# Reading a nanobody interface on GvpG

A methionine sits on a helix of gas vesicle protein GvpG from Flavobacterium, its oily side chain flanked by glutamates on one side and basic residues on the other. This mostly helical surface is the target of a 122-residue nanobody.

Target sequence: MVKTQLQEVFGKLSPYVKNRVMPVIDILLERAEDLDSMNRKDNVDYYEDELESIMKEVRKIKYIEDQWQIMNAKLKNN

Starting nanobody: AVQLQASGGGFVQPGGSLRLSCAASGFTSPIYAMGWFRQAPGKEREFVSYIILIIQNTYYEDSVKGRFTISRDNSKNTVYLQMNSLRAEDTATYYCAASETYSGRSEAYKYWGQGTQVTVSS

Computed backbone of the complex, before any changes:
């Protein structure tokens, strides 16, 4: 299930990033639930296009998390 | 350049099992999906299975569903295909492939390994 896998990914986000992107996360999980509910074989083009679109946004969130981790590490080094 | 090394093929009796491995190296761009395709002599290459690397969703061709399992080692760029309950019709060269998209369609796969032979015969 796409939704379950995304929940696992988002569960690993730092609290700071998660709080800032929570509205986007909620939308992505709703879109993933819709994908999980459709018959993929009858809708392959739509399914793959929508999944690609969702994952593009997921990659943006992961990039924000990566930048936060870099910034946080720099603040700890005097 | 990305290099894909497929291994684990062999000769096996009907009902037997094999585990294929595909090691990916040399990344110069992000890879988001890896999959297995197969081709028997005189036939078109056909989809077997693929996995999305970030979220690890898995997809299967109907004839192998319930018998084959695709998986990934989280610590490596290595993908596996566990093949159980093998049948004569599974005999083919199995190719590992990688895509810069999240598609399971062969057209979306930019990188291909050399293949490993699986032969199922009594």
């Amino acid at each position: 299930m796409v939704k379950t896998q995304l929940q696992e990914v988002f569960g690993k986000l730092s609290p700071y990033v998660k709080n800032r992107v929570m509205p986007v996360i909620d939308i992505l999980l709703e879109r993933a639930e819709d994908l999980d509910s459709m018959n993929r074989k009858d809708n392959v083009d739509y399914y793959e296009d929508e999944l690609e679109s969702i994952m593009k946004e997921v990659r943006k969130i992961k990039y924000i998390e990566d930048q936060w981790q870099i910034m946080n590490a720099k603040l700890k080094n005097n | 350049a990305v290099q894909l090394q497929a291994s684990g093929g062999g000769f096996v009796q009907p009902g037997g099992s094999l585990r294929l491995s595909c090691a990916a190296s040399g990344f110069t761009s992000p890879i988001y999906a890896m999959g297995w395709f197969r081709q028997a002599p005189g036939k078109e290459r056909e989809f077997v299975s693929y996995i999305i690397l970030i979220i690890q969703n898995t997809y299967y061709e109907d004839s192998v569903k319930g018998r084959f399992t695709i998986s990934r080692d989280n610590s490596k760029n290595t993908v596996y295909l566990q093949m159980n309950s093998l049948r004569a019709e599974d005999t083919a060269t199995y190719y590992c492939a990688a895509s810069e998209t999240y598609s399971g369609r062969s057209e979306a796969y930019k990188y291909w390994g050399q293949g490993t032979q699986v032969t199922v015969s009594s």

Every structure and outcome here comes from computation, and none from measurement. Numbering runs sequentially along each chain, with no antibody scheme. Each candidate is compared with its parent, the best design so far.

## G104N

What happens when Gly104 in CDR3 becomes asparagine? The candidate ranks worse and is dropped. The glycine backbone hydrogen-bonds to target Glu48, whereas the mutant cannot be placed reliably. The loop may need glycine's small size or flexibility to make that bond.

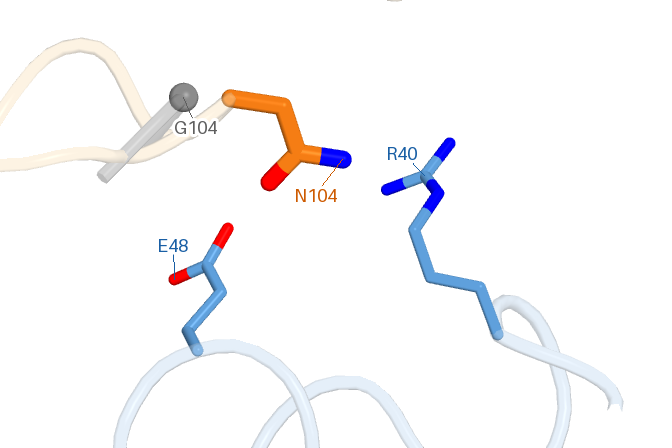
G104N overlaid on the parent's pose, with the old side chain gray, the new one orange, and target Arg40 and Glu48 blue. In every panel, a dashed line is a polar contact in that particular model; only those that persist from model to model count as bonds in the text.

## N57R

How does arginine fare in place of Asn57 in CDR2? Predicted binding is weaker, so the parent stays. Asparagine rests against target Val2, while the arginine candidate has no dependable pose. A long, charged side chain plausibly suits that nonpolar neighbor poorly.

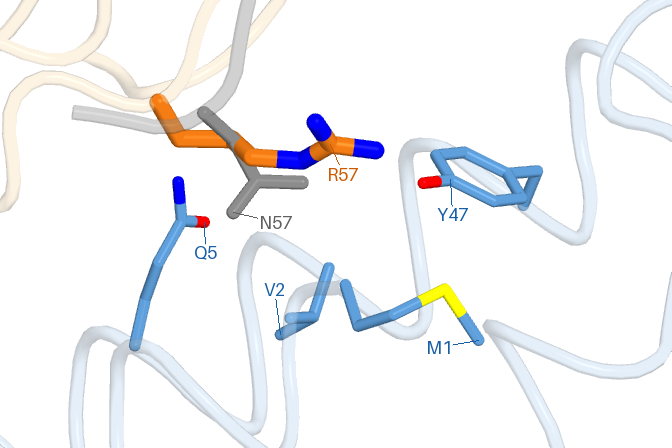
N57R beside target Met1, Val2, Gln5 and Tyr47.

## I54L

Does swapping CDR2's Ile54 for its isomer leucine matter? It is predicted to strengthen binding and is carried forward. The side chain stays on target Met55 but trades Arg59 for Lys62. Binder Ile55 also reaches target Leu6, and binder Asn57 hydrogen-bonds to the target's Met1 backbone. Moving the branch outward may let the loop settle more closely.

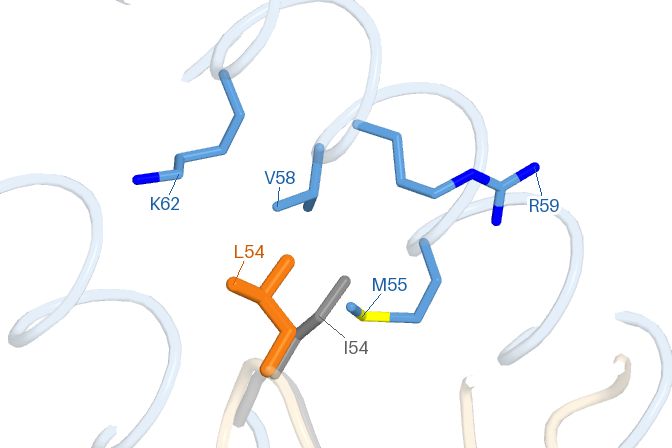
I54L with target Met55, Val58, Arg59 and Lys62.

## S103Y

What follows from replacing Ser103 in CDR3 with tyrosine? The candidate ranks far worse and is discarded. Serine hydrogen-bonds to target Glu48, and with tyrosine no convincing complex emerges. Both carry a hydroxyl, but the ring probably holds it too far out and crowds the helix.

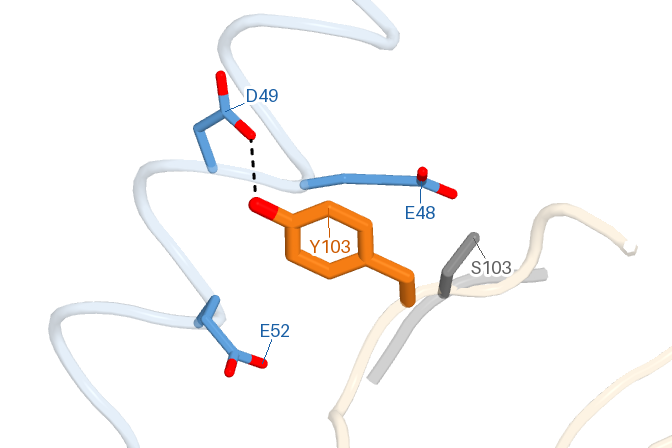
S103Y near target Glu48, Asp49 and Glu52.

## N57F

What does phenylalanine do at CDR2 position 57? Predicted binding is about the same, and asparagine stays. Hydrogen bonds to the backbone of target Met1 and Val2 give way to packing on those residues. Other binder positions gain packing on target Val9, Glu48 and Arg59, but binder Tyr32 loses its bond to Arg59, and binder Tyr59 leaves target Tyr47. Gains and losses appear to cancel.

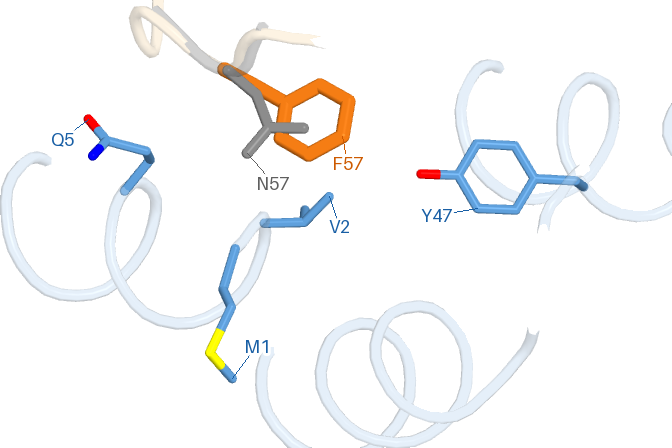
N57F with target Met1, Val2, Gln5 and Tyr47.

## R105K

How does lysine compare with Arg105 in CDR3? It ranks about level, so the parent is retained. Either residue forms salt bridges with target Asp45 and Glu48, suggesting that positive charge is the main requirement. Meanwhile, framework Asp62 gains packing on target Lys41, and binder Ile55 loses target Leu6.

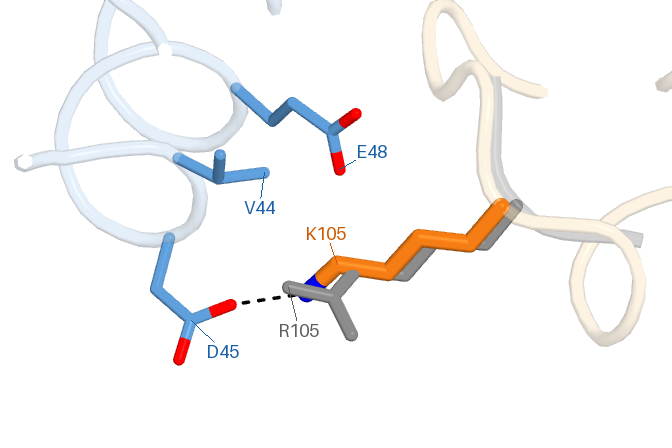
R105K beside target Val44, Asp45 and Glu48.

## I55T

What if Ile55 in CDR2 becomes threonine? This is expected to be a far weaker binder and is set aside. Isoleucine lies against target Gln5, Leu6 and Met55; the mutant's placement is uncertain. Smaller and more polar, threonine probably covers this largely hydrophobic patch poorly.

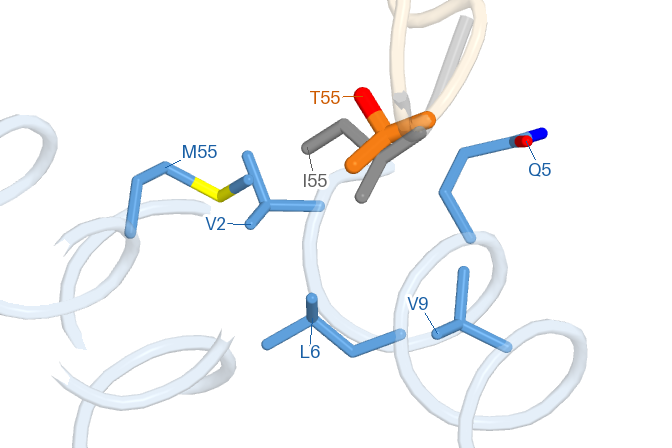
I55T overlaid on the parent's pose, near target Gln5, Leu6, Val9 and Met55.

## Y59F

What is the effect of changing CDR2's Tyr59 to phenylalanine? The mutation is predicted to weaken binding and is not kept. The ring still meets target Arg40 and Tyr47, but the hydrogen bond to Tyr47 disappears with the hydroxyl. That bond likely contributes in this parent.

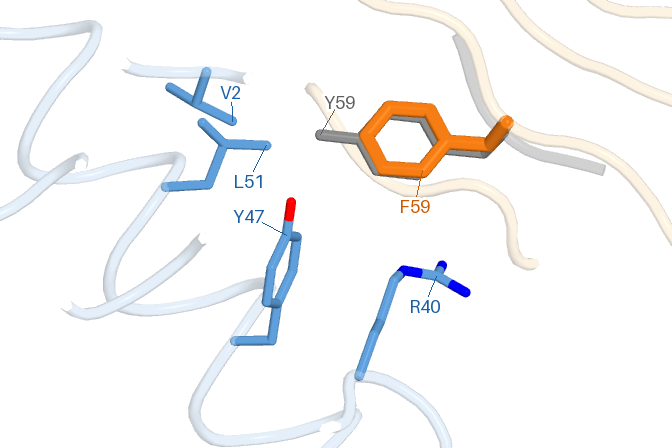
Y59F among target Val2, Arg40, Tyr47 and Leu51.

## Y50R and I55W

How do arginine at 50 and tryptophan at 55, both in CDR2, fare together? The candidate ranks far worse, and neither is kept. In the parent, Tyr50 only grazes target Glu48, while Ile55 sits on target Gln5, Leu6 and Met55. The mutant has no trustworthy pose. Tryptophan's bulk, arginine's charge or both could be responsible.

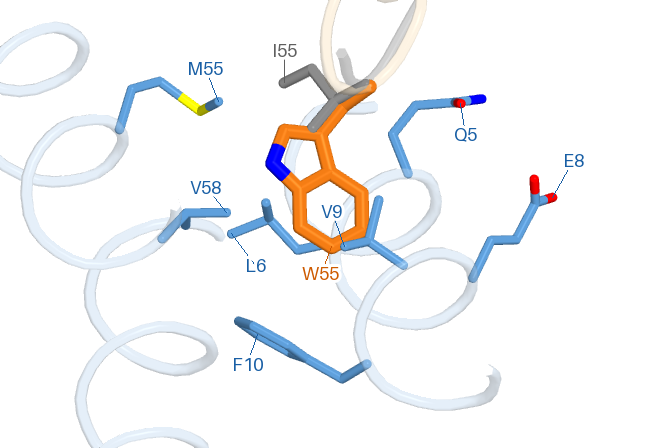
I55W overlaid on the parent's pose, near target Gln5, Leu6, Val9 and Met55.

## I31P and Q56E

What comes of proline at 31 in CDR1 with glutamate at 56 in CDR2? Predicted binding is stronger, and both enter the parent. Position 31 has no consistent target contact before or after, and position 56 only brushes target Gln5 in either form. Binder Ile55 gains target Val9, while binder Tyr102 loses its backbone hydrogen bond to target Glu52. These contacts do not explain the improvement.

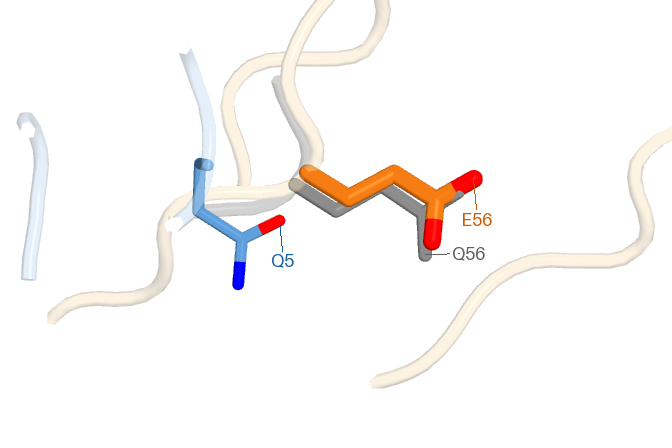
Q56E beside target Gln5.

## L54Y

How does the design respond to tyrosine at CDR2 position 54? It ranks better and becomes the parent. Leucine touches target Met55 and Lys62; tyrosine keeps Lys62 and exchanges Met55 for Val9 and Val58. Binder Tyr102 also regains its backbone bond to target Glu52. The ring may help by spanning nonpolar residues from separate stretches of the target.

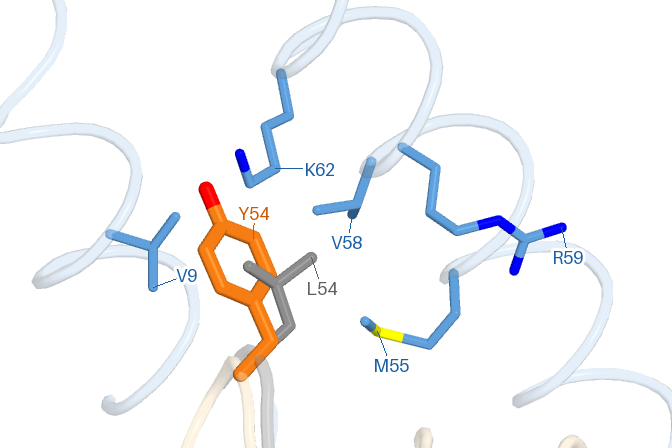
L54Y with target Val9, Met55, Val58 and Lys62.

## Y54I and N57Y

What if CDR2 returns to isoleucine at 54 and takes tyrosine at 57? The pair is predicted to strengthen binding, and both carry forward. Ile54 gives up tyrosine's packing and merely skims target Val9, Met55 and Arg59. Tyr57 loses asparagine's bonds to the target backbone but lies against Met1 and Val2 and hydrogen-bonds to target Arg40 and Tyr47.

Nearby, binder Tyr50 gains a hydrogen bond to target Arg40, binder Glu56 a backbone bond to target Gln5, and binder Tyr102 packing on target Arg59, while binder Tyr59 leaves target Tyr47. The contacts suggest a role for Tyr57, but no candidate isolates it.

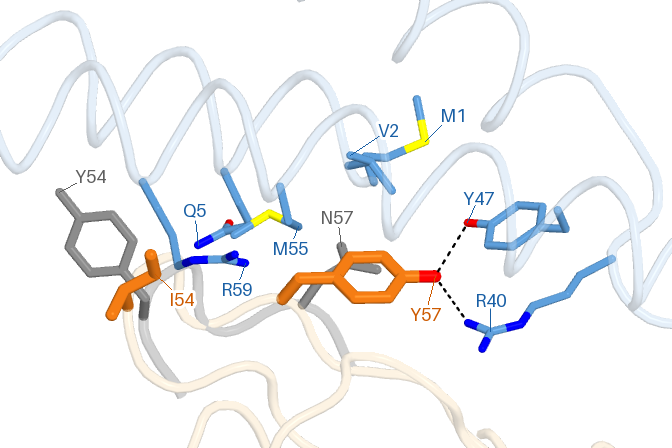
N57Y and Y54I with target Met1, Val2, Arg40, Tyr47, Met55 and Arg59.

## Y59W and T101Y

What do tryptophan at 59 in CDR2 and tyrosine at 101 in CDR3 bring? Predicted binding is much weaker, so the parent stands. There, Tyr59 leans on target Arg40 and Thr101 hardly reaches target Glu52. The mutant cannot be positioned with confidence. Both mutations add bulk, and either might crowd the interface.

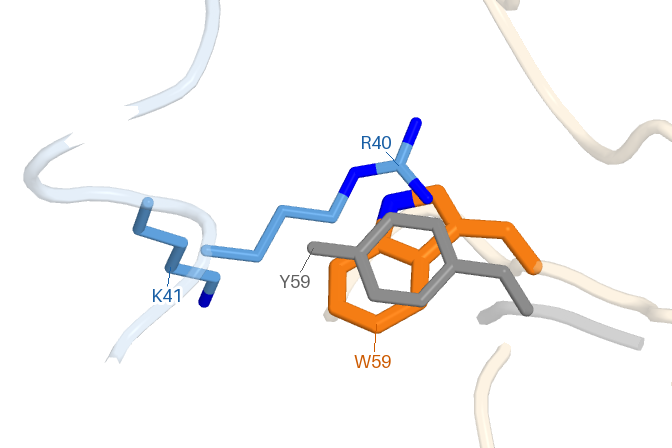
Y59W near target Arg40 and Lys41.

## I54M

Where does methionine at CDR2 position 54 leave the design? It is expected to be a stronger binder and replaces the parent. Isoleucine's glancing contacts become packing on target Met55, Arg59 and Lys62. Like leucine and tyrosine, methionine lacks isoleucine's branch next to the backbone, which may help it reach along the helix.

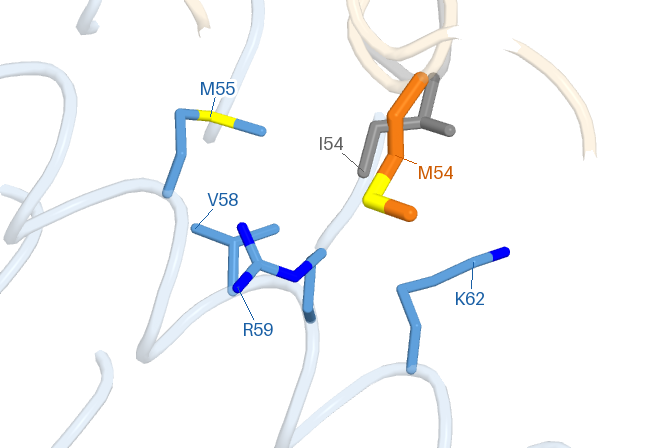
I54M beside target Met55, Val58, Arg59 and Lys62.

## Y32K

What changes when Tyr32 in CDR1 becomes lysine? The ranking hardly moves, and tyrosine stays. Lysine keeps the packing on target Arg59 but replaces a hydrogen bond with a nearby like charge, and binder Met54 loses target Lys62. These changes look unfavorable, so the contacts leave the tolerance unexplained.

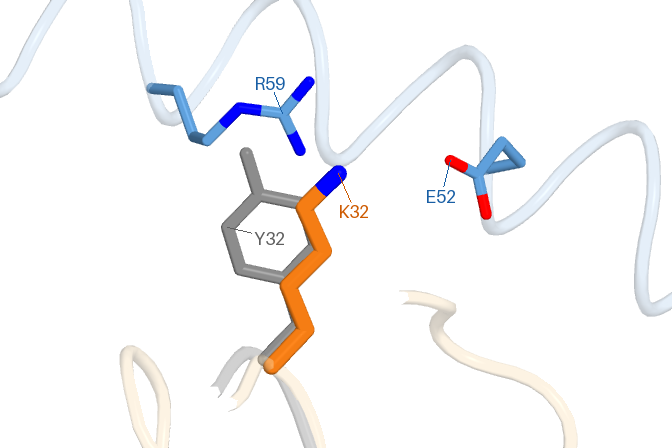
Y32K with target Glu52 and Arg59.

## Y50N

How does asparagine compare with Tyr50 in CDR2? It is predicted to weaken binding greatly and is dropped. Tyrosine both lies against target Arg40 and hydrogen-bonds to it, whereas the mutant yields no reliable arrangement. Asparagine is probably too short for either job.

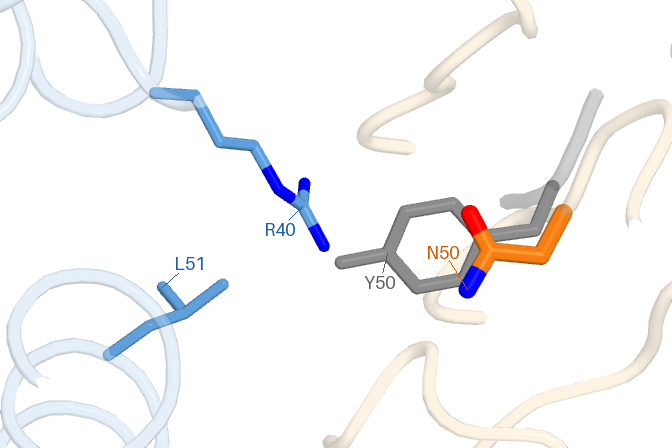
Y50N near target Arg40 and Leu51.

## Y102R

What results from arginine in place of Tyr102 in CDR3? The candidate ranks far worse, leaving the parent unchanged. Tyrosine covers target Leu51, Glu52, Met55 and Arg59, hydrogen-bonding to Arg59 and, through its backbone, to Glu52. The mutant's pose is unresolved. Arginine could in principle pair with Glu52, but it likely forfeits the ring's packing and repels Arg59.

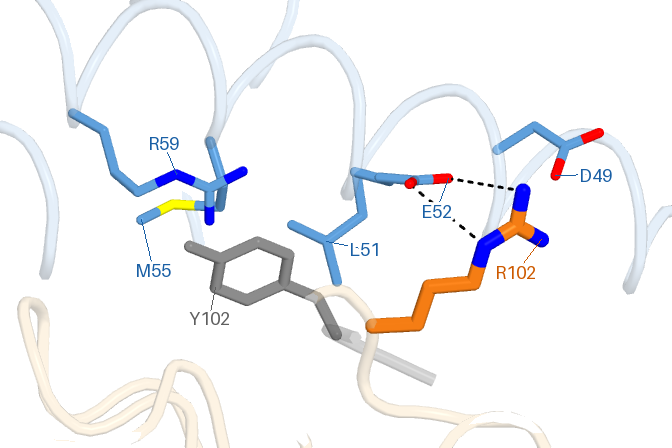
Y102R among target Leu51, Glu52, Met55 and Arg59.

## I55F and R105K

How does phenylalanine at 55 in CDR2 combine with lysine at 105 in CDR3? Predicted binding is far weaker, and neither is adopted. Phe55 keeps target Val9 and Met55 but shifts from Gln5 and Leu6 to Val58, Arg59 and Lys62. Lys105 forms salt bridges with target Asp45 and Asp49, where arginine pairs with Asp45 and Glu48.

Binder Tyr50 also moves from target Arg40 to Glu48, and binder Ile52 from target Leu51 to Met55. Since R105K alone is neutral in an earlier parent, the larger ring is the likelier cause of this displacement.

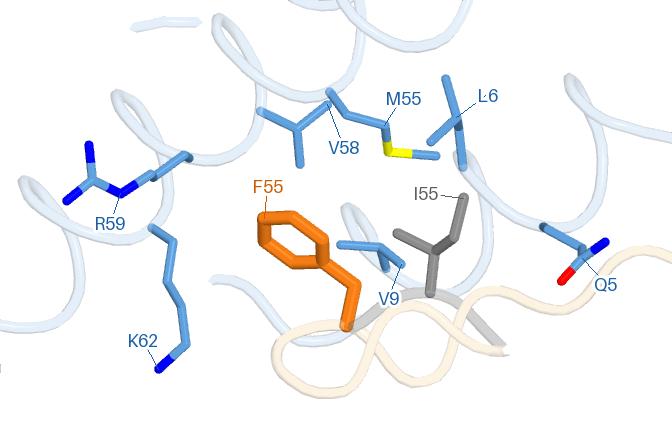
I55F with target Gln5, Leu6, Val9, Met55, Val58, Arg59 and Lys62.

## I31P, I54M, Q56E and N57Y together

The best design is the I54M candidate, which differs from the start by these four mutations. It ranks far better than the start, and its interface is predicted with confidence.

Final nanobody: AVQLQASGGGFVQPGGSLRLSCAASGFTSPPYAMGWFRQAPGKEREFVSYIILMIEYTYYEDSVKGRFTISRDNSKNTVYLQMNSLRAEDTATYYCAASETYSGRSEAYKYWGQGTQVTVSS

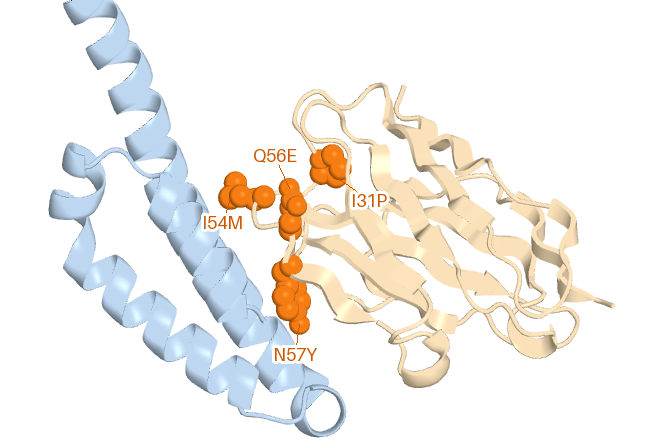
The final complex, with the target pale blue, the binder pale orange and side chains that differ from the start as orange spheres.

## What GvpG wants from a binder

The predictions favor a hydrophobic center around target Leu51 and Met55, covered by binder Ile52, Ile55 and Tyr102. Position 54 does well with a side chain that reaches target Lys62. Methionine serves in the final design, though it is never compared directly with leucine or tyrosine.

Around that center, they favor tyrosines that both pack and hydrogen-bond: binder Tyr50 at target Arg40, and binder Tyr57 between the target's N-terminus, Arg40 and Tyr47. Binder Tyr59 adds packing on Arg40, and framework Asp62 pairs with target Lys41. The target's acidic Asp45 and Glu48 suit a CDR3 with small Ser103 and Gly104 followed by a positive charge at 105. Binder position 32 is more forgiving.

The predictions argue against enlarging binder positions 103 or 104, placing arginine at 57 or 102, and shortening Tyr50. They also favor leaving binder Ile55 and Tyr59 alone, since every candidate that replaces either ranks worse.